Notes on a minibinder against a polymerase beta nucleotidyltransferase domain protein

The surface this binder covers is a largely hydrophobic helix face and the edge of a neighbouring strand, with charged residues around the rim. It belongs to a polymerase beta nucleotidyltransferase domain-containing protein from Lentisphaerae bacterium RIFOXYB12_FULL_65_16. All structures and binding changes here are computed, and none is confirmed by measurement.

Target sequence: MAVSETAIAKSVEILRRCGATRVVLFGSARTDPRQARDLDLACAGLSPRAFLQTVGQLLDEVEVKVDLIDLSAPTPFSRFIEETGTVIYEQRNAPPRN

Starting binder, 72 residues: QRRRREIRRELRELLRLARRVYRRLRARGYLGSPAGRNIIRMYRTLRRRYRRLAARDDDDDDDEEEEEEEEQ

Folding the sequences together gives this model.
Amino acid sequence: MAVSETAIAKSVEILRRCGATRVVLFGSARTDPRQARDLDLACAGLSPRAFLQTVGQLLDEVEVKVDLIDLSAPTPFSRFIEETGTVIYEQRNAPPRN
Amino acid sequence: QRRRREIRRELRELLRLARRVYRRLRARGYLGSPAGRNIIRMYRTLRRRYRRLAARDDDDDDDEEEEEEEEQ
Repeated sequence: MAVSETAIAKSVEILRRCGATRVVLFGSARTDPRQARDLDLACAGLSPRAFLQTVGQLLDEVEVKVDLIDLSAPTPFSRFIEETGTVIYEQRNAPPRN
Repeated sequence: QRRRREIRRELRELLRLARRVYRRLRARGYLGSPAGRNIIRMYRTLRRRYRRLAARDDDDDDDEEEEEEEEQ
């Protein structure tokens, strides 16, 4: 099932409601949306409980596979996402997270 | 001691939630993705912390919600 704008919007809405302060699109949905089968998103601002609950809500409500990565863990992968991804939602945090 | 008991309770609740997410991802075949690997890592970290706080503990550790946990 291909990634649609509706799936992206729904995913961002869920993340915002759960408390995410920033959502970054990365991966194939960003670079090759016509062939993307996964929606790769990263988020900041969620507690561990909220993150796990959010993954569950995405599984329930969004019909495409959403790969959700937590940016609060500073890893080479999360840094790569922050450097190359597209911010598609941001509350009012400074651009770089603390 | 009482703070420690509350932390253990919270970890148990987080483990239940993580296990549920894990099973749902597995049912969809998603465990090979980065998100699947992240959930597995989170679960193992939470389980290690929980077991450390619960090890050799009281006889009475049972709010066993294991009923939902099928596959182990």

The binder's first helix lays L14, L17, A18, V21 and L25 along target P48, R49, L52, V55 and L59. Binder E13 and R24 form salt bridges with target R49 and D60, respectively. The connecting loop and the start of the second helix meet the target strand at K65 and D67. Below, residues belong to the binder unless marked as the target's. Each mutant is made from and compared with the parent sequence, meaning the best design so far.

R24Y with Y30M and I39K is expected to weaken binding sharply. In the parent, R24 pairs with target D60, loop residue Y30 rests on target L59 and K65, and I39 grazes target F51 and L52. The mutant cannot be placed reliably, so its contacts are unknown. Losing a salt bridge and putting a charge beside hydrophobic residues are both plausible costs.

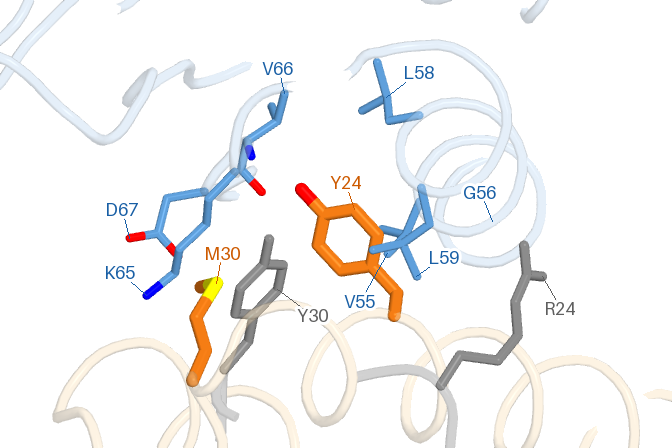
R24Y and Y30M laid onto the parent's pose near target G56, L59 and K65, with old side chains gray, new ones orange and target residues blue. Throughout, dashed lines are the polar contacts of just the one model drawn; a bond that most other predictions lack is treated as absent in the text.

The V21I, P34R, A35T mutant is predicted to be a better binder than the parent sequence. I21 keeps valine's contacts with target L52 and V55. At the start of the second helix, R34 lies against target D67, I69 and F77, which proline only brushed. T35 keeps the backbone hydrogen bond to target D67, adds bonds to D67 and the L68 backbone, and touches target V55. A fuller grip on the strand may explain the gain, though no mutation is isolated. All three carry forward.

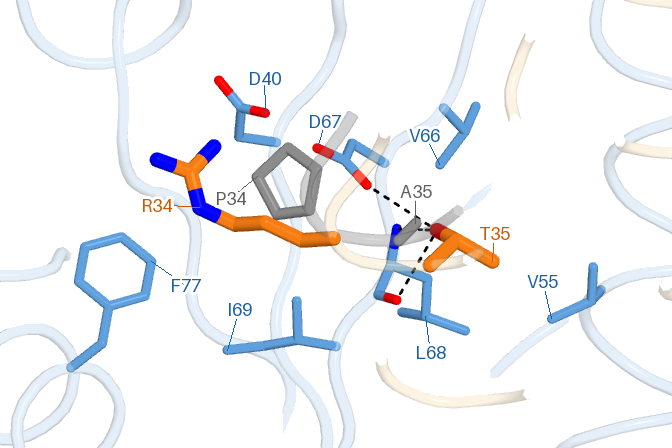
P34R and A35T with target V55, D67, L68, I69 and F77.

As far as predicted binding goes, L14N with R28D and T35E is detrimental. N14 still touches target R49, but D28 gives up arginine's packing and hydrogen bond at target L59. E35 gains a salt bridge to target K65 yet sits near the like charge of target D67, and R34 loses much of its hold on the strand. Those costs appear to outweigh the new bridge.

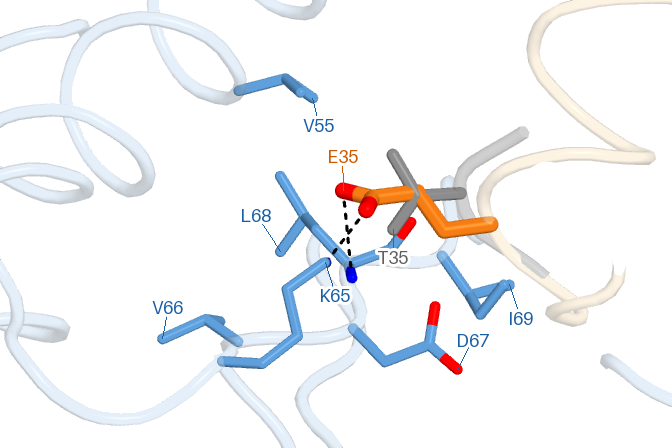
T35E with target K65, D67 and L68.

Versus the parent sequence, the L46F, D58G, E70N mutant binds better in the model. On the second helix, F46 reaches target P48, where leucine had no lasting contact, while I21 slips off target L52. Aromatic rings pack well against proline, which offers a reason, but the two tail mutations could contribute without contacting the target. All three join the parent sequence.

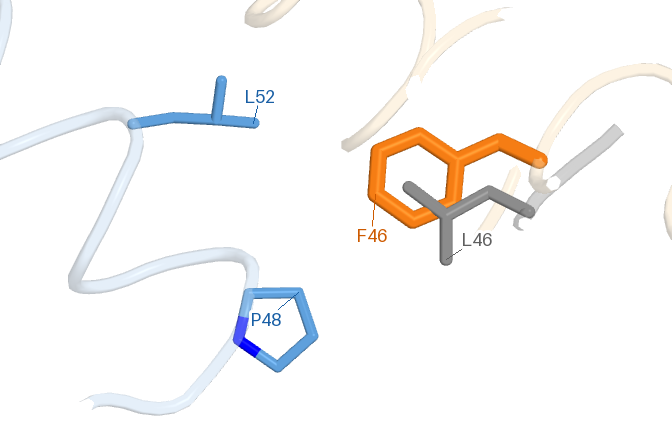
L46F with target P48 and L52.

Quick pass on L15A, S33T and R52E: the set seems binding-neutral in the prediction. Positions 15 and 52 make no lasting target contact before or after. In the loop, T33 settles against target K65, which serine only skimmed, with no evident benefit. The parent sequence stays.

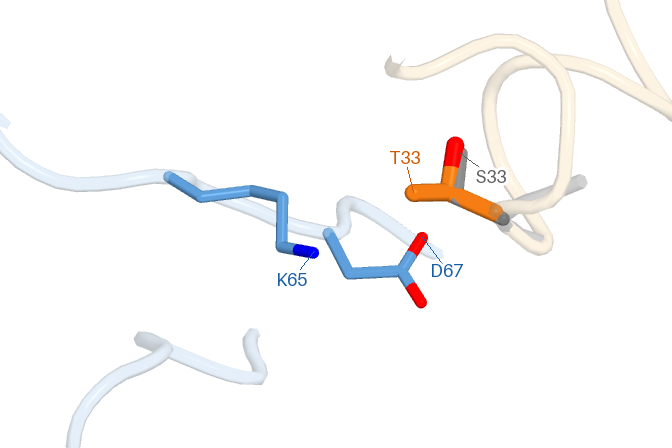
S33T with target K65 and D67.

Modelling L14Y, L25I and M42L suggests much poorer binding. Y14 spreads from target R49 onto P48 and L52, and I25 stays on target L59. On the second helix, however, L42 loses methionine's contacts with target P48, F51 and L52. The shorter, branched leucine may fit this hydrophobic patch less well than a long, flexible chain.

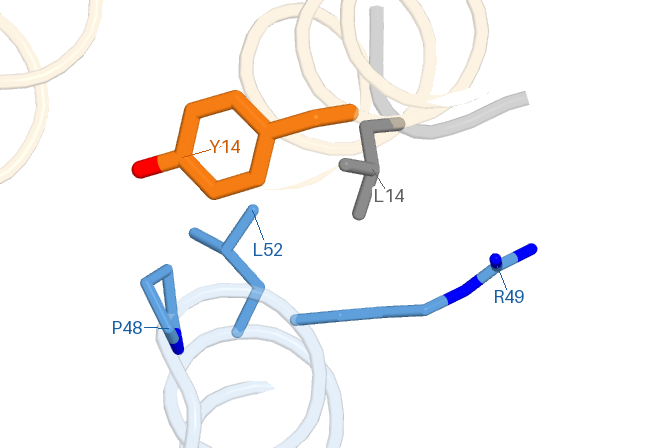
L14Y with target P48, R49 and L52.

E13W with I39M and M42D is expected to weaken binding greatly. W13 leans on target R49, and position 39 shifts from target F51 to L52. D42 leaves methionine's patch, and F46 and A18 lose their target contacts too. A short carboxylate is costly to strip of water, so it probably cannot cover this nonpolar surface.

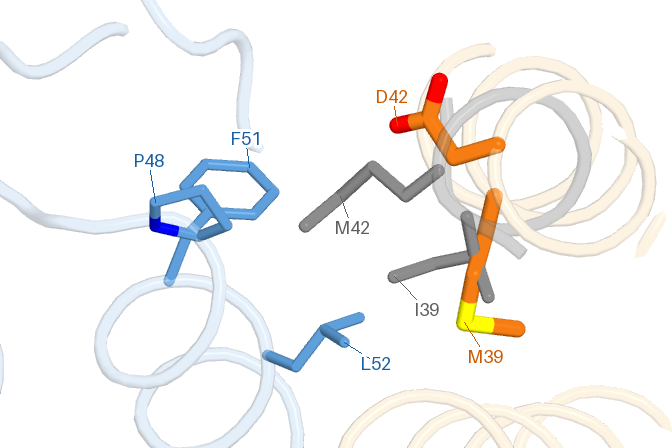
M42D and I39M with target P48, F51 and L52.

The I21F, R28Q, N38L mutant is computed to be a far worse binder than the parent sequence. In the parent, I21 sits on target V55, R28 bonds to the backbone of target L59, and N38 hardly reaches target F51. No dependable pose emerges for the mutant, so crowding by a ring in the middle of the helix face is only a guess.

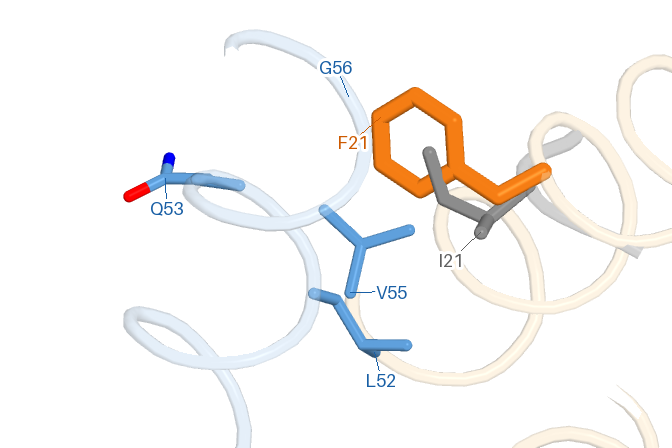
I21F with target L52, Q53, V55 and G56.

For predicted binding, R24K with S33E and F46V is detrimental. K24 keeps the salt bridge to target D60 but loses arginine's hydrogen bond to the target G56 backbone. E33 brings an acid to the fringe of target D67, and V46 falls short of target P48. That last loss fits the idea that a large ring is useful at 46.

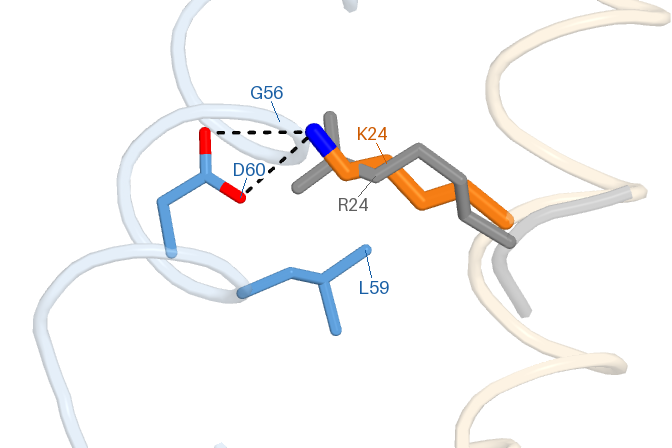
R24K with target G56, L59 and D60.

Versus the parent sequence, E13D with R34Q and M42F is predicted to bind far worse. Position 13 remains marginal. Q34 retains arginine's packing and backbone bond but cannot form its salt bridge to target D67. F42 covers methionine's patch and also meets target D70. With so much contact preserved, the size of the drop is not fully explained, though the lost charge or an awkward ring fit could contribute.

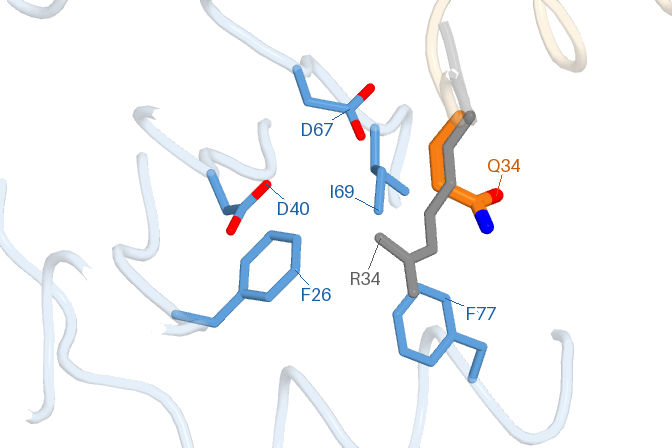
R34Q with target D67, I69 and F77.

Quick pass on E13F, L17I and R24G: the set seems to hurt modelled binding. F13 gains contact with target R49, and I17 stays on target L52. Glycine at 24 gives up target G56 and D60 and scarcely reaches L59, and it may also loosen the helix. Elsewhere, R34 loses its backbone bond to target D67 and M42 leaves target P48.

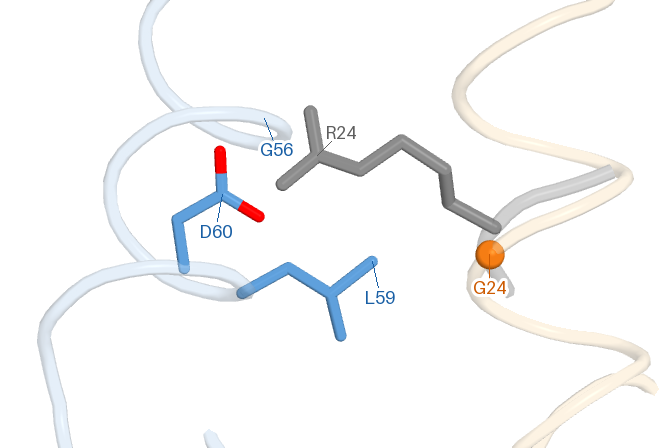
R24G with target G56, L59 and D60.

Modelling L17F, R24K and M42Q suggests much poorer binding. F17 extends from target L52 to R49 and Q53, while K24 retains only the bridge to target D60. Q42 is about as long as methionine, yet merely skims target F51 and D70. Length alone seems insufficient at 42 when the tip is polar.

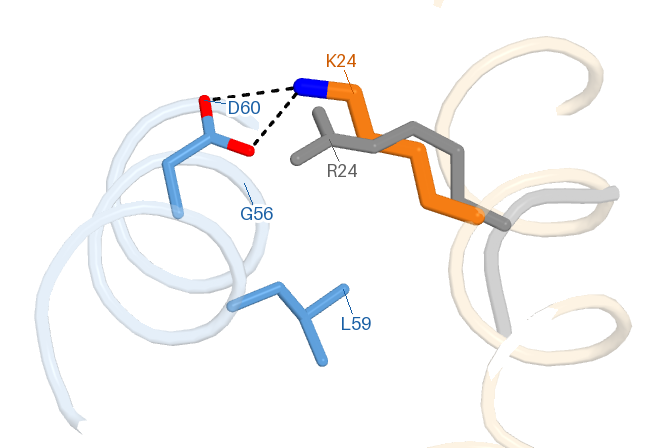
R24K with target G56, L59 and D60.

L17E with Y30Q and T35F is expected to weaken binding severely. E17 puts a charge against hydrophobic target L52, and Q30 keeps target K65 but lets go of L59. F35 still lies on the strand but makes none of threonine's hydrogen bonds, and R34 loses its backbone bond as well. Both the helix face and the strand edge appear less well matched.

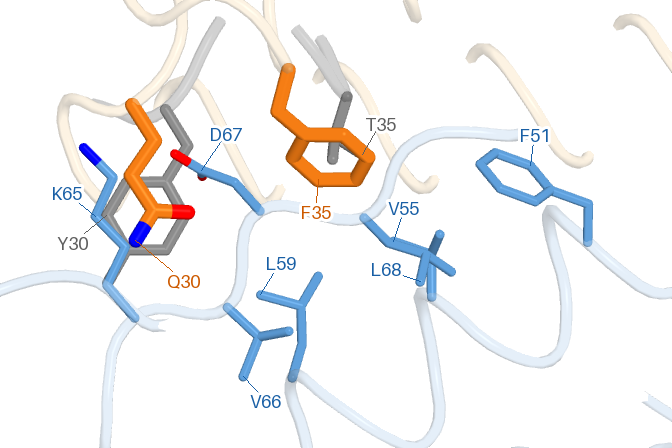
T35F and Y30Q with target V55, L59, K65, D67 and L68.

The L25K, M42L, F46L mutant is predicted to be a much worse binder than the parent sequence. K25 largely withdraws from target L59, and R24 and R28 stop packing there too. L42 reaches target P48 and L52 this time but misses F51, and L46 loses target P48. Thinner cover at both ends of the hydrophobic face is the likely cost.

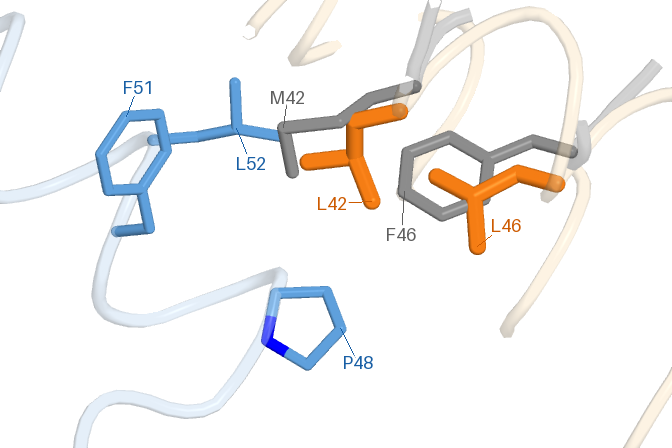
M42L and F46L with target P48, F51 and L52.

As far as computed binding goes, E13R with R24K and R28Y is about neutral. R13 touches target R49 despite their like charges. K24 keeps the bridge to target D60, and Y28 reproduces arginine's packing and hydrogen bond at target L59. This suggests that the earlier losses involving R24K owe more to its companion mutations. The parent sequence is kept.

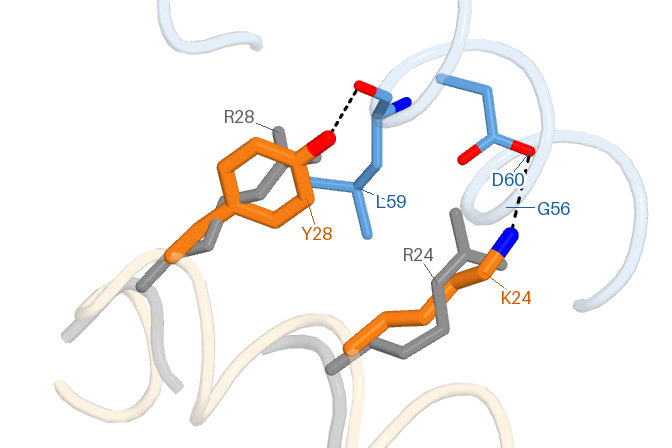
R24K and R28Y with target G56, L59 and D60.

Versus the parent sequence, L25S with Y30R and R34E binds far worse in the model. S25 still touches target L59, but packing there by positions 24, 28 and 30 disappears. R30 instead bonds to the target backbone at L59 and V62 and pairs with target E63. E34 loses both the salt bridge and the backbone bond to target D67, plausibly through repulsion. The new polar contacts apparently do not compensate.

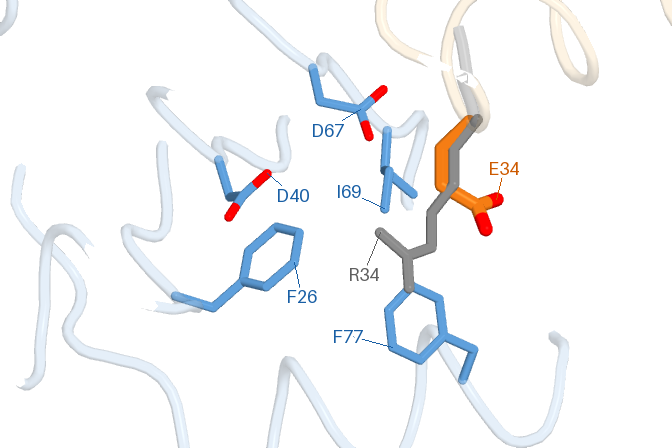
R34E with target D40, D67, I69 and F77.

Quick pass on S33M, R34F and M42E: the set seems to hurt predicted binding badly. M33 gains packing against target K65 and D67. F34 preserves arginine's contacts except the salt bridge. E42 abandons the hydrophobic patch and lies near acidic target D70. Again, added packing does not seem to offset changes at 34 and 42.

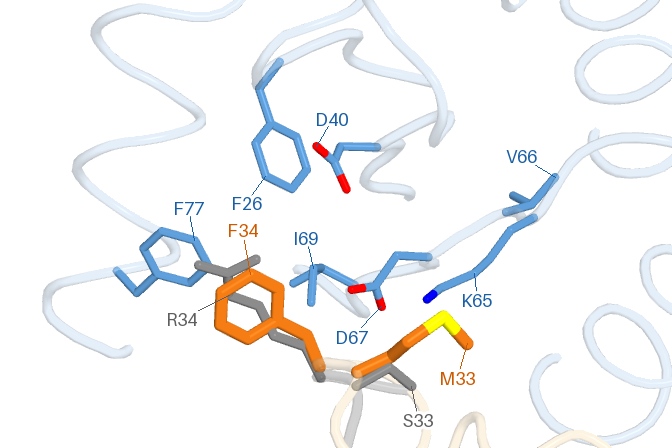
R34F and S33M with target K65, D67, I69 and F77.

Modelling A18H, T35I and N38I suggests poorer binding. H18 stays on target L52, and I38 finds target I69. I35 is branched like threonine and keeps the backbone bond to target D67, but loses the other bonds to target D67 and L68. The missing hydroxyl may matter, although R24, R34 and M42 also shed contacts.

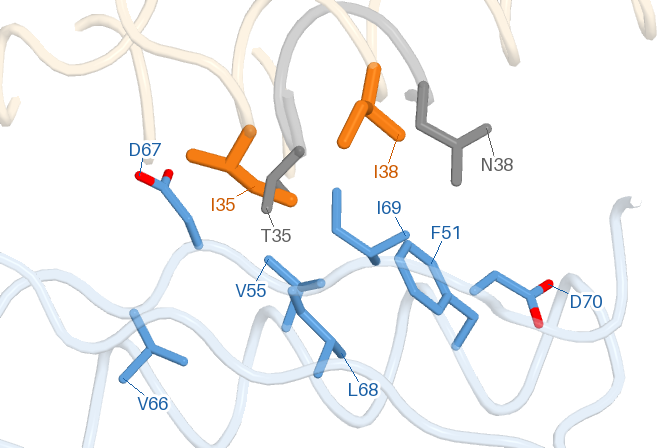
T35I and N38I with target F51, V55, D67, L68 and I69.

R24S with L25N and Y30H is expected to weaken binding greatly. S24 loses the bridge to target D60, although R28 picks one up. N25 sets a polar amide against target L59, and H30 leaves target L59 and K65 for E63 and a backbone bond with V66. Poorer nonpolar cover of target L59 is a reasonable explanation.

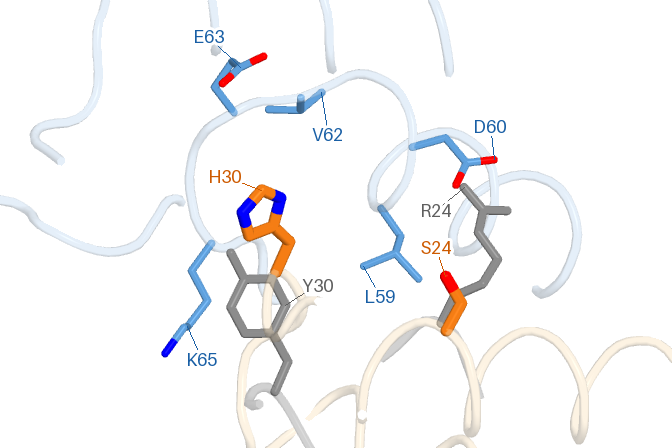
Y30H and R24S with target L59, D60, E63 and K65, the parent binder laid onto the mutant's pose.

The best design overall carries V21I, P34R, A35T, L46F, D58G and E70N. It is predicted to bind far better than the starting binder, and its interface is modelled with confidence.

Final sequence: QRRRREIRRELRELLRLARRIYRRLRARGYLGSRTGRNIIRMYRTFRRRYRRLAARDGDDDDDEEEEEENEQ

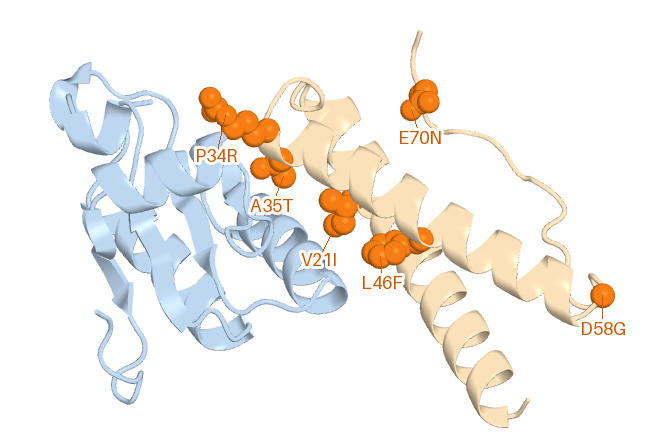
The final complex, with the target pale blue, the binder pale orange and side chains that differ from the start as orange spheres.

Since every mutant combines several mutations, the preferences at single positions are inferences. Along the target helix, the predictions favor continuous hydrophobic cover: L17 and A18 on target L52, I21 on target V55, and L25 and Y30 around target L59. From the second helix they favor I39 on target F51, a phenyl ring at 46 on target P48, and methionine at 42 across target P48, F51 and L52. Every mutant that replaces M42 is predicted to bind far worse.

At the polar sites, the predictions favor arginine at 34 to pair with target D67 while lying on target I69 and F77, threonine at 35 to hydrogen-bond along the strand edge, and arginine or lysine at 24 for target D60. Position 28 appears to accept arginine or tyrosine, both of which reach the target L59 backbone, and positions 13, 15, 33 and 52 allow some variation. The changes to avoid are polar or charged residues at 25 and 42, acids facing target D67 or D70, and extra bulk bought at the price of the strand's hydrogen bonds or the salt bridges to target D60 and D67.